Engineer: The target is a SagB family peptide dehydrogenase from Heyndrickxia sporothermodurans, possibly just one domain. The binder is a nanobody, and both chains are numbered sequentially.

Target: MSKIHSRTDLTNNNLHNFVNNVESFHSTVFQKHKKIVKPTNLIYSNRKTSRDFNENKEIKEEDFEYILNNLYNSYPSAGGFYDVYSYLFINNVESYPSGIYHYNFSDEKPKCIYAGDIKAFVETANIQHEIINKSSFFILFCADTRRYIKKYGERGYRFLMLETGHISQNVINLSSSLNIGNFSCGGYLDNRYKDVLELNDYEIITHQLALGINII

Starting nanobody: QVQLQESGGGLVQPGGSLRLSCAASGFTLNDYAMGWFRQAPGKEREFVAASLAINGSTNYADSVKGRFTISTDNAKNTVYLQMNSLNSGDTAVYYCAAAPLGNLRVSRPESYQYWGQGTQVTVSS

This is the structural model for those sequences.
């Protein structure tokens, strides 16, 4: 069941190989695709990845809650399960003390599970911790795999990744419409998060997305 | 000096309701997490509910979800626990607890610095 996912986990034992592979990639060896830019009227045509957040600027409570209220809105879920949920790691959001919050499909408000500074932990769990620790908050997407695996077997893992991608893109579009920067950050150590969140064996981490106020 | 005083406990029939109050002094509710814990004879204190007054975040033990509601009244510096649909498993001494925000595991009693004296709730036919 979780063996496919655990092979993709980033751990202290395989971190060296991952980093070396990423650093040895040289874009001048691989011809980049040339994008043809076409006119658009879409409200999220301004989407760009943010890598420089202003750690001294908070996201306003109303913008944060707007994102949360729409986080799990209007996306397809395999089998209609909707078993992707989130932890919110907050650095700098108005009226939300820094800490770790649980937020799922049926929640009206996030539930605080830890109130305190998270930056030291983020350093232990992320390759790109310097960018992430300057964000206002980041979303760690998690899933209960049991219904997906029971219905679809190992192919349920693929559906969970696609489902998370749908949710993540919704958040990216929402944040862009609010002039809130976003950064998809997949270089995290799964076991660090599993330990601190005390996740069950049937729960997996599917993606991570940081949100914050751009420097400029 | 921080002080917490519970009230509102008593004897109630199964299916009944009680509202517990916790009057707080010596701090502003917005700067603290406020929790309710309970302890039955011979058992460890267990988490019931917690609230962060600053944003209205609430957290409940699974055994009480949908039956209990934590709330605050900042004007009275008071925290409430509305307990509905009570059953015999809810019989315990209920304690109000407070912790400053910072290095706080919300559901863990060891994270809380200040405790009330407790109020007895007994569910009995």
């Amino acid at each position: 069941m979780s063996k496919i996912h655990s092979r993709t986990d980033l751990t202290n034992n395989n971190l060296h190989n991952f980093v070396n592979n990423v650093e040895s990639f040289h874009s001048t060896v691989f011809q980049k695709h040339k994008k043809i830019v076409k006119p658009t009227n879409l409200i999220y045509s301004n989407r760009k990845t943010s890598r420089d957040f202003n750690e001294n600027k908070e996201i306003k409570e109303e913008d944060f809650e707007y994102i949360l209220n729409n986080l799990y809105n209007s996306y397809p879920s395999a089998g209609g399960f909707y078993d992707v949920y989130s932890y919110l790691f907050i650095n700098n959001v108005e009226s939300y003390p820094s800490g770790i919050y649980h937020y799922n499909f049926s929640d009206e408000k996030p539930k605080c599970i830890y109130a305190g500074d998270i930056k030291a932990f983020v350093e232990t769990a992320n390759i790109q911790h310097e960018i992430i620790n300057k964000s206002s908050f980041f979303i760690l997407f998690c899933a209960d795999t049991r219904r997906y695996i029971k219905k679809y077997g190992e192919r349920g893992y693929r559906f969970l990744m696609l489902e998370t991608g749908h949710i993540s893109q919704n958040v990216i579009n929402l944040s862009s419409s609010l002039n809130i920067g976003n950064f998809s950050c997949g270089g995290y150590l799964d076991n660090r998060y599993k330990d601190v969140l005390e996740l069950n064996d049937y729960e997996i981490i599917t993606h991570q997305l940081a949100l914050g106020i751009n420097i400029i | 000096q921080v002080q917490l005083q519970e009230s509102g406990g008593g004897l109630v029939q199964p299916g009944g309701s009680l509202r517990l109050s916790c009057a707080a002094s010596g701090f502003t509710l917005n700067d603290y997490a406020m929790g309710w814990f309970r302890q039955a004879p011979g058992k460890e204190r267990e988490f019931v509910a917690a609230s962060l007054a600053i944003n209205g975040s609430t957290n409940y033990a699974d055994s009480v979800k949908g039956r209990f509601t934590i709330s605050t009244d900042n004007a009275k510096n008071t925290v409430y626990l509305q307990m509905n649909s009570l059953n015999s498993g809810d019989t315990a001494v209920y304690y109000c607890a407070a912790a400053p925000l910072g290095n706080l595991r919300v559901s863990r009693p060891e994270s809380y610095q200040y405790w009330g004296q407790g109020t007895q709730v007994t569910v009995s036919s």

Where is the site?

Analyst: It spans the target's Ser95 to Tyr101 region and Lys109 to Asp117, both part loop and part strand, plus Val196 and Glu198. All structures and outcomes here are computed, not measured.

Engineer: Take L52F, in CDR2. The binder's Leu52 rests against the target's Pro97 and Cys112.

Analyst: The modelled interaction gets much weaker. Phenylalanine keeps Cys112 but loses Pro97, suggesting that the ring fits this space poorly.

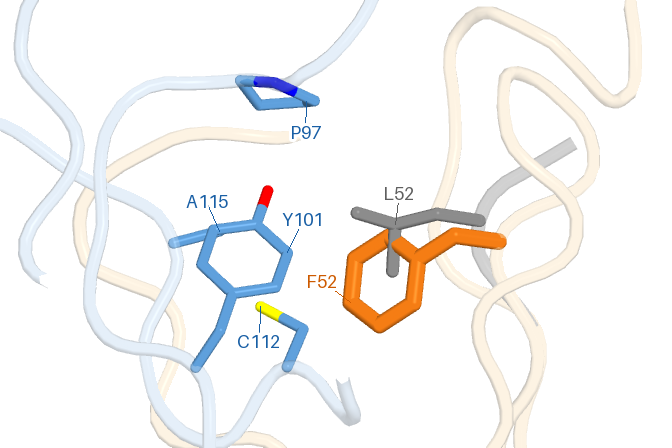
L52F near target Pro97, Tyr101, Cys112 and Ala115, with the old side chain gray, the new one orange and target residues blue. Here and below, any dashes link polar atoms that lie close in one sampled model; some don't hold up in repeat predictions, and the text doesn't count them.

Engineer: What about S57A? Ser57 hydrogen-bonds to the backbone of target Pro110 and Cys112.

Analyst: It underperforms badly in silico. Alanine only grazes target Tyr101 and Pro110, and contacts shift elsewhere. Removing the hydroxyl may unsettle this part of CDR2.

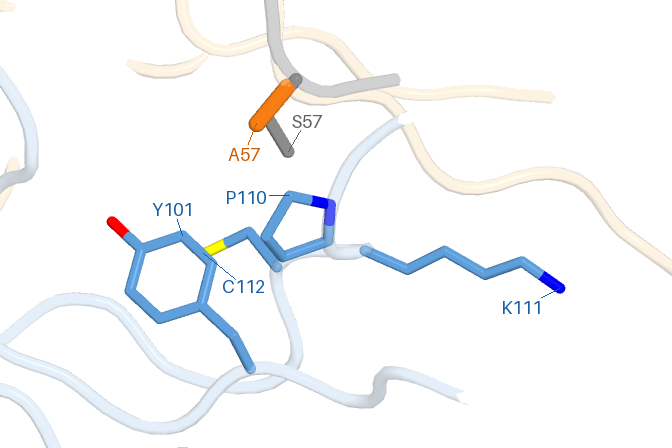
S57A beside target Tyr101, Pro110, Lys111 and Cys112.

Engineer: In CDR3, Gly102 makes a backbone hydrogen bond with target Ala115. How does G102L fare?

Analyst: It is computed to be favorable and becomes the current lead. Leucine loses that bond and only brushes target Ala115 and Gly116, so contacts don't explain the gain. Perhaps it restricts a flexible loop.

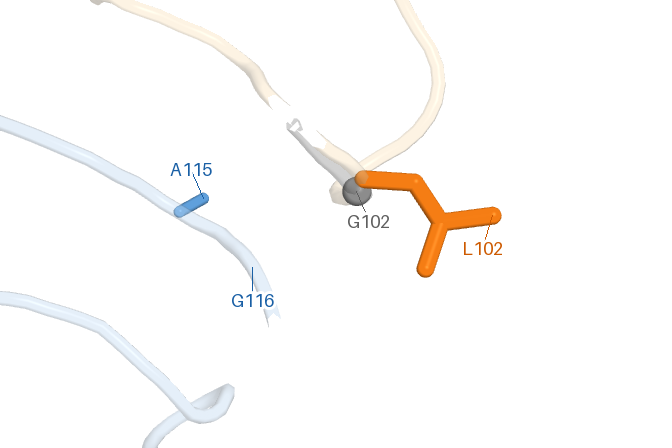
G102L with target Ala115 and Gly116.

Engineer: And N103S? Asn103 hydrogen-bonds to target Tyr114 and, backbone to backbone, to Ala115.

Analyst: That is computed to be strongly unfavorable. Serine keeps both bonds, and the binder's Arg105 gains one to the backbone of target Val196, leaving the drop unexplained.

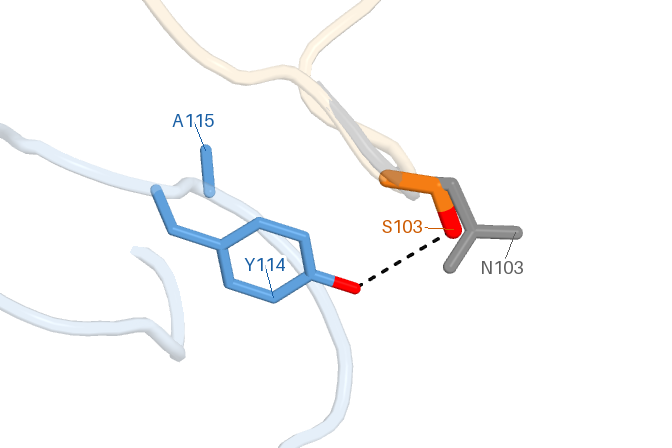
N103S with target Tyr114 and Ala115.

Engineer: This step pairs G56Y with L104Y. Gly56 skims target Lys109, while Leu104 lies against Ala115 and shares a backbone hydrogen bond with it.

Analyst: The pair underperforms by a wide margin in silico, and the binder can't be placed reliably. Either tyrosine might be too bulky, but this step can't separate them.

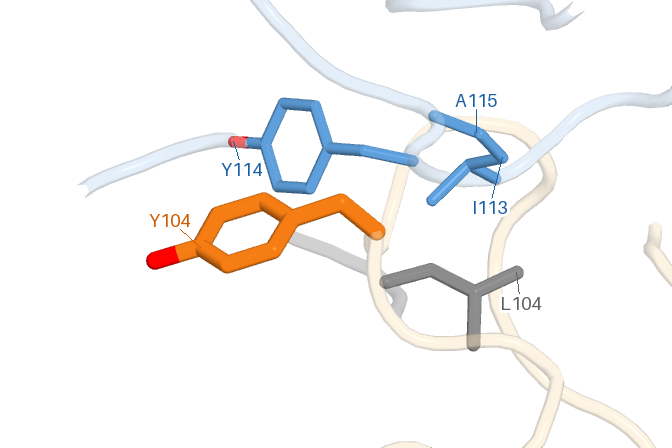
L104Y overlaid on the earlier design's pose, near target Ile113, Tyr114 and Ala115.

Engineer: Suppose N103S comes with R105W. Asn103 bonds to target Tyr114 and Ala115, and Arg105 leans on Tyr114.

Analyst: The modelled interaction gets stronger, and both changes enter the current lead. Ser103 keeps only the Ala115 backbone bond, while Trp105 contacts Tyr114 and Val196. Since N103S alone was unfavorable, tryptophan probably drives the gain by covering these aromatic and aliphatic target side chains.

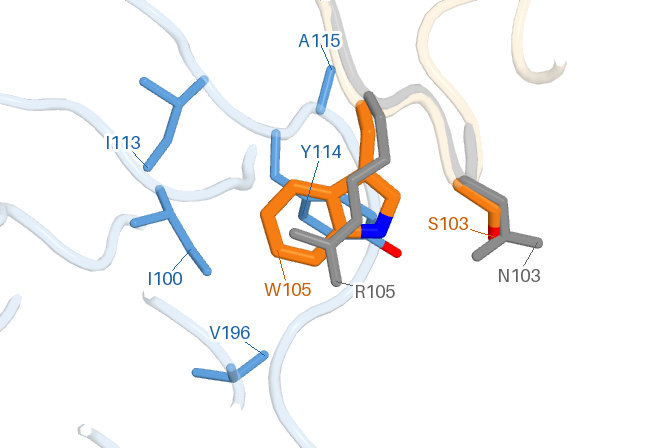
R105W and N103S among target Ile100, Ile113, Tyr114, Ala115 and Val196.

Engineer: How about S57T, at the serine bonded to the backbone of target Pro110 and Cys112?

Analyst: The prediction is essentially unchanged, so serine stays. Threonine gives up those bonds and settles against target Lys109. The exact bonds therefore seem dispensable, and a small, neutral, polar side chain may be what matters.

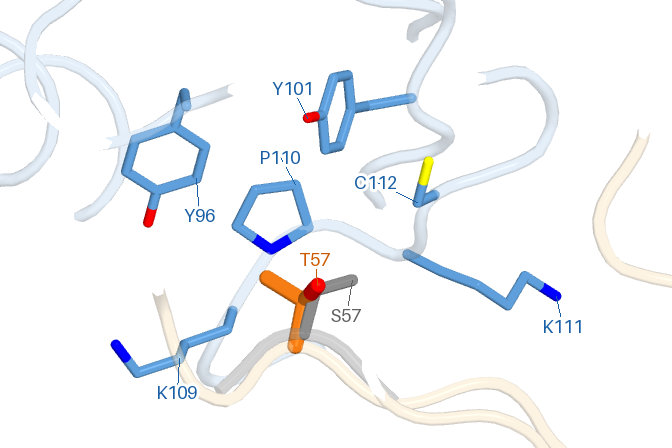
S57T amid target Tyr96, Tyr101 and Lys109 through Cys112.

Engineer: Ile54 sits against target Ser95 and Pro97. What does I54G do?

Analyst: It is computed to be highly unfavorable, with no dependable binding arrangement. Glycine probably removes useful nonpolar contact with the proline ring and may loosen CDR2.

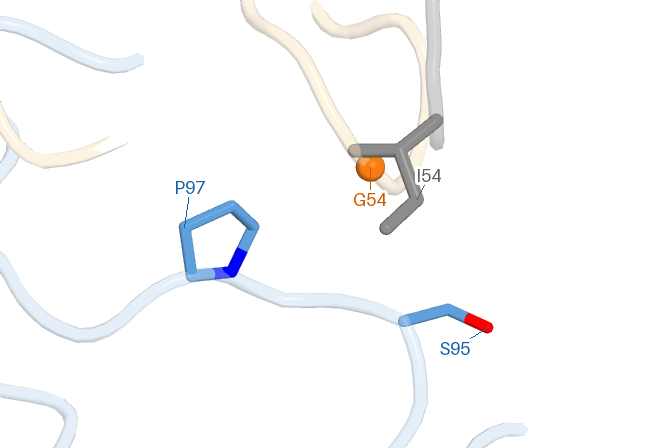
I54G overlaid on the earlier design's pose, by target Ser95 and Pro97.

Engineer: And S57D, again replacing the serine that bonds to target Pro110 and Cys112?

Analyst: The modelled interaction gets far weaker, and the binder's position becomes uncertain. Despite the target lysines nearby, a carboxylate may be costly to bury beside backbone carbonyls.

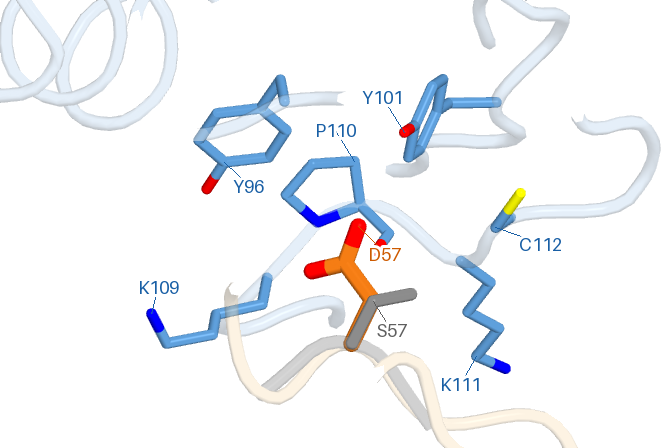
S57D overlaid on the earlier design's pose, amid target Tyr96, Tyr101 and Lys109 through Cys112.

Engineer: Consider L104F. Leu104 has side-chain contact and a backbone bond with target Ala115.

Analyst: In silico it underperforms sharply. Both interactions survive, and the binder's Ser103 gains a bond to target Tyr114, so the contacts offer no explanation. The ring may be too large here.

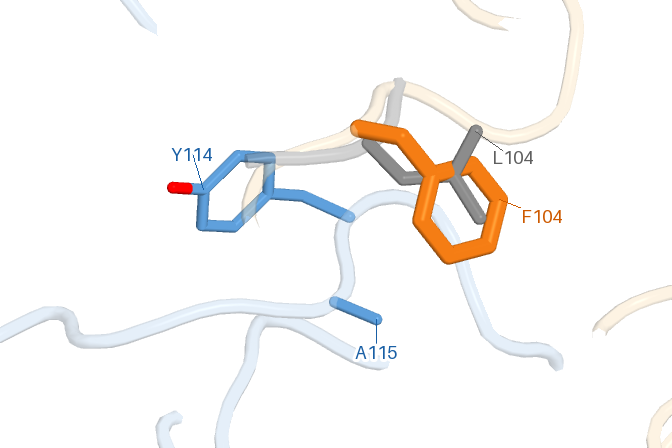
L104F with target Tyr114 and Ala115.

Engineer: What of S103R? Ser103 holds target Ala115 through its backbone.

Analyst: The modelled interaction holds about level, and serine remains. Arginine makes the same bond, which needs no particular side chain and may explain the tolerance.

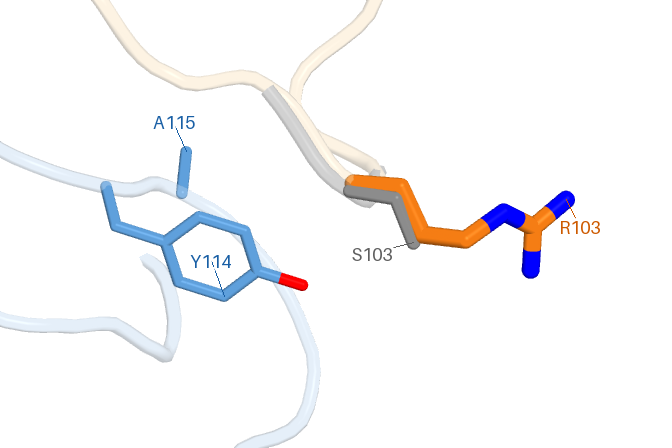
S103R with target Tyr114 and Ala115.

Engineer: Now L52I with L101Q. Both leucines touch target Pro97, with Leu52 also reaching Cys112 and Leu101 reaching Ala115.

Analyst: Together they are computed to be very unfavorable, and no trustworthy pose emerges. Altered branching at 52 or added polarity at 101 could disturb this nonpolar cluster, but neither change is isolated.

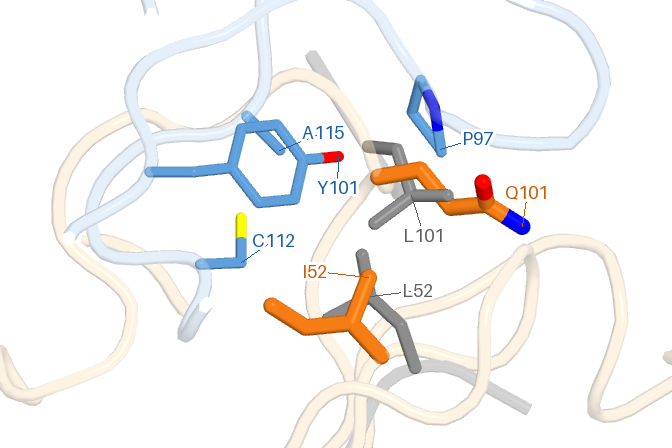
L52I and L101Q overlaid on the earlier design's pose, around target Pro97, Tyr101, Cys112 and Ala115.

Engineer: How do I54T and L102Y fare together? Ile54 meets target Ser95 and Pro97, while Leu102 brushes Ala115 and Gly116.

Analyst: They underperform heavily in silico. Thr54 only skims its old partners, and Tyr102 just grazes Ala115. The binder's Leu101 also loses Pro97, and Leu104 its side-chain contact with Ala115. Nonpolar packing seems to loosen, though either change could be responsible.

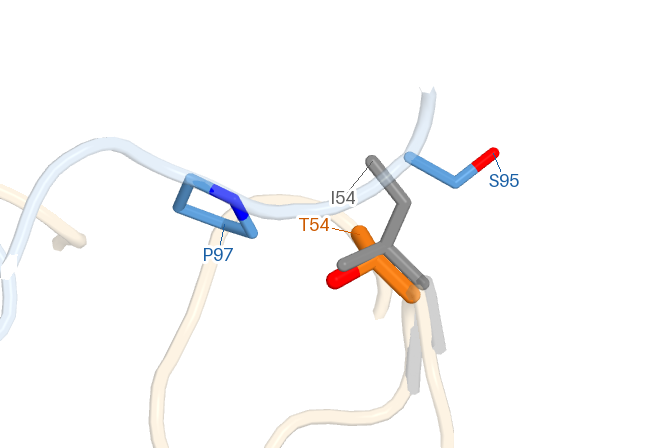
I54T beside target Ser95 and Pro97.

Engineer: And L104V, at the leucine that touches and backbone-bonds to target Ala115?

Analyst: It outperforms in silico and joins the current lead. Valine keeps both interactions, and the binder's Ser103 bonds to target Tyr114. That bond also appeared with phenylalanine, so valine's compact shape is the likelier reason.

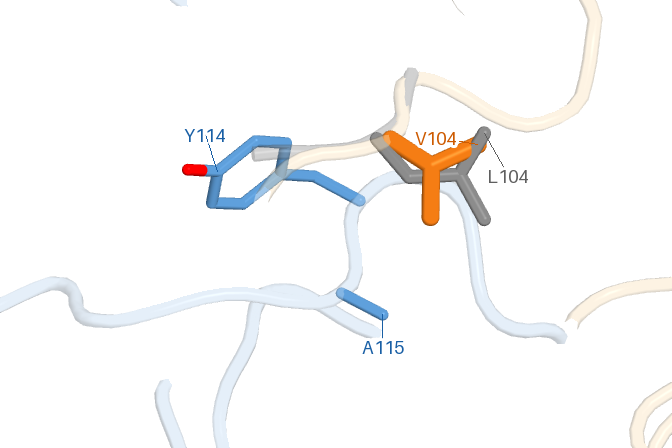
L104V with target Tyr114 and Ala115.

Engineer: This step combines S57D and T58F. Ser57 bonds to the backbone of target Pro110 and Cys112, and Thr58 lightly touches Lys111.

Analyst: The modelled interaction weakens greatly. Asp57 contacts Lys111 and Cys112 and keeps the Cys112 bond, but loses Pro110. Phe58 still only skims Lys111. The binder's Leu52 and Asn55 lose their packing against target Pro97 and Tyr96, respectively. Aspartate is suspect given its earlier result, while phenylalanine's share is unknown.

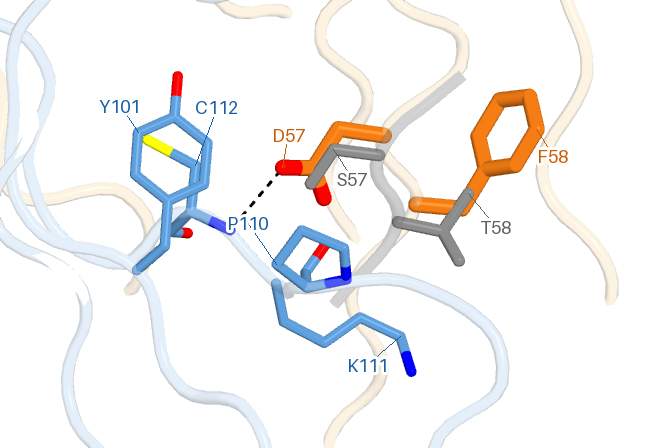
S57D and T58F near target Tyr101, Pro110, Lys111 and Cys112.

Engineer: What happens with L101R? Leu101 nestles against target Pro97 and Ala115.

Analyst: It is computed to be severely unfavorable, and the binder finds no reliable placement. A long, charged side chain probably suits these nonpolar partners poorly.

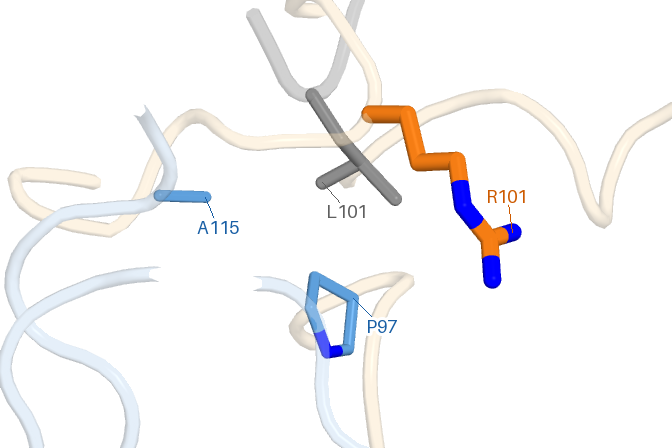
L101R overlaid on the earlier design's pose, by target Pro97 and Ala115.

Engineer: And G56Y alone, at the glycine that skims target Lys109?

Analyst: It plainly underperforms in silico. Tyrosine finds no consistent partner. The binder's Arg108 gains a bond to the backbone of target Val196, but Leu52 and Leu101 lose Pro97, and Ser57 loses its Pro110 bond. Glycine may permit a loop shape that positions its neighbors.

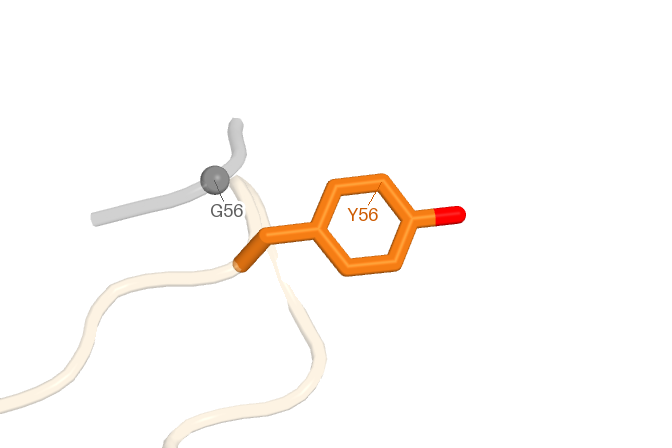
G56Y, with no target residue close enough to be drawn.

Engineer: Which design comes out best?

Analyst: The one carrying G102L, N103S, L104V and R105W. It far outperforms the start in silico, and its interface is predicted with confidence.

Final nanobody: QVQLQESGGGLVQPGGSLRLSCAASGFTLNDYAMGWFRQAPGKEREFVAASLAINGSTNYADSVKGRFTISTDNAKNTVYLQMNSLNSGDTAVYYCAAAPLLSVWVSRPESYQYWGQGTQVTVSS

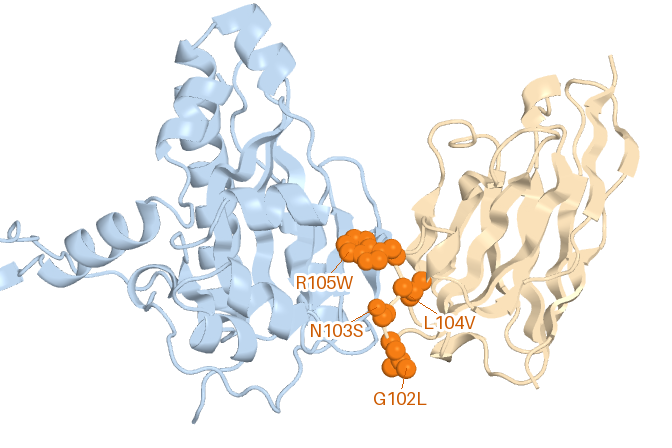
The final complex, with the target pale blue, the binder pale orange and side chains that differ from the start as orange spheres.

Engineer: So what does this target want from a binder?

Analyst: The predictions favor nonpolar cover for the target's Pro97, supplied by the binder's Leu52, Ile54 and Leu101. In CDR3, they favor leucine over glycine at 102, compact valine at 104 against target Ala115, and tryptophan at 105 across Tyr114 and Val196. Binder residues 103, 104 and 106 make backbone bonds to target Ala115 or Ile113, and with Trp105 present, 103 accepts serine or arginine.

In CDR2, they favor glycine at 56 and serine or threonine at 57. The binder's Asn55 and Asn59 bond to the target backbone, and its Arg108 forms a salt bridge with target Glu198, though none of these was varied.

The predictions argue against aromatic rings at binder positions 52, 56 and 104, glycine at 54, alanine or aspartate at 57, and arginine at 101.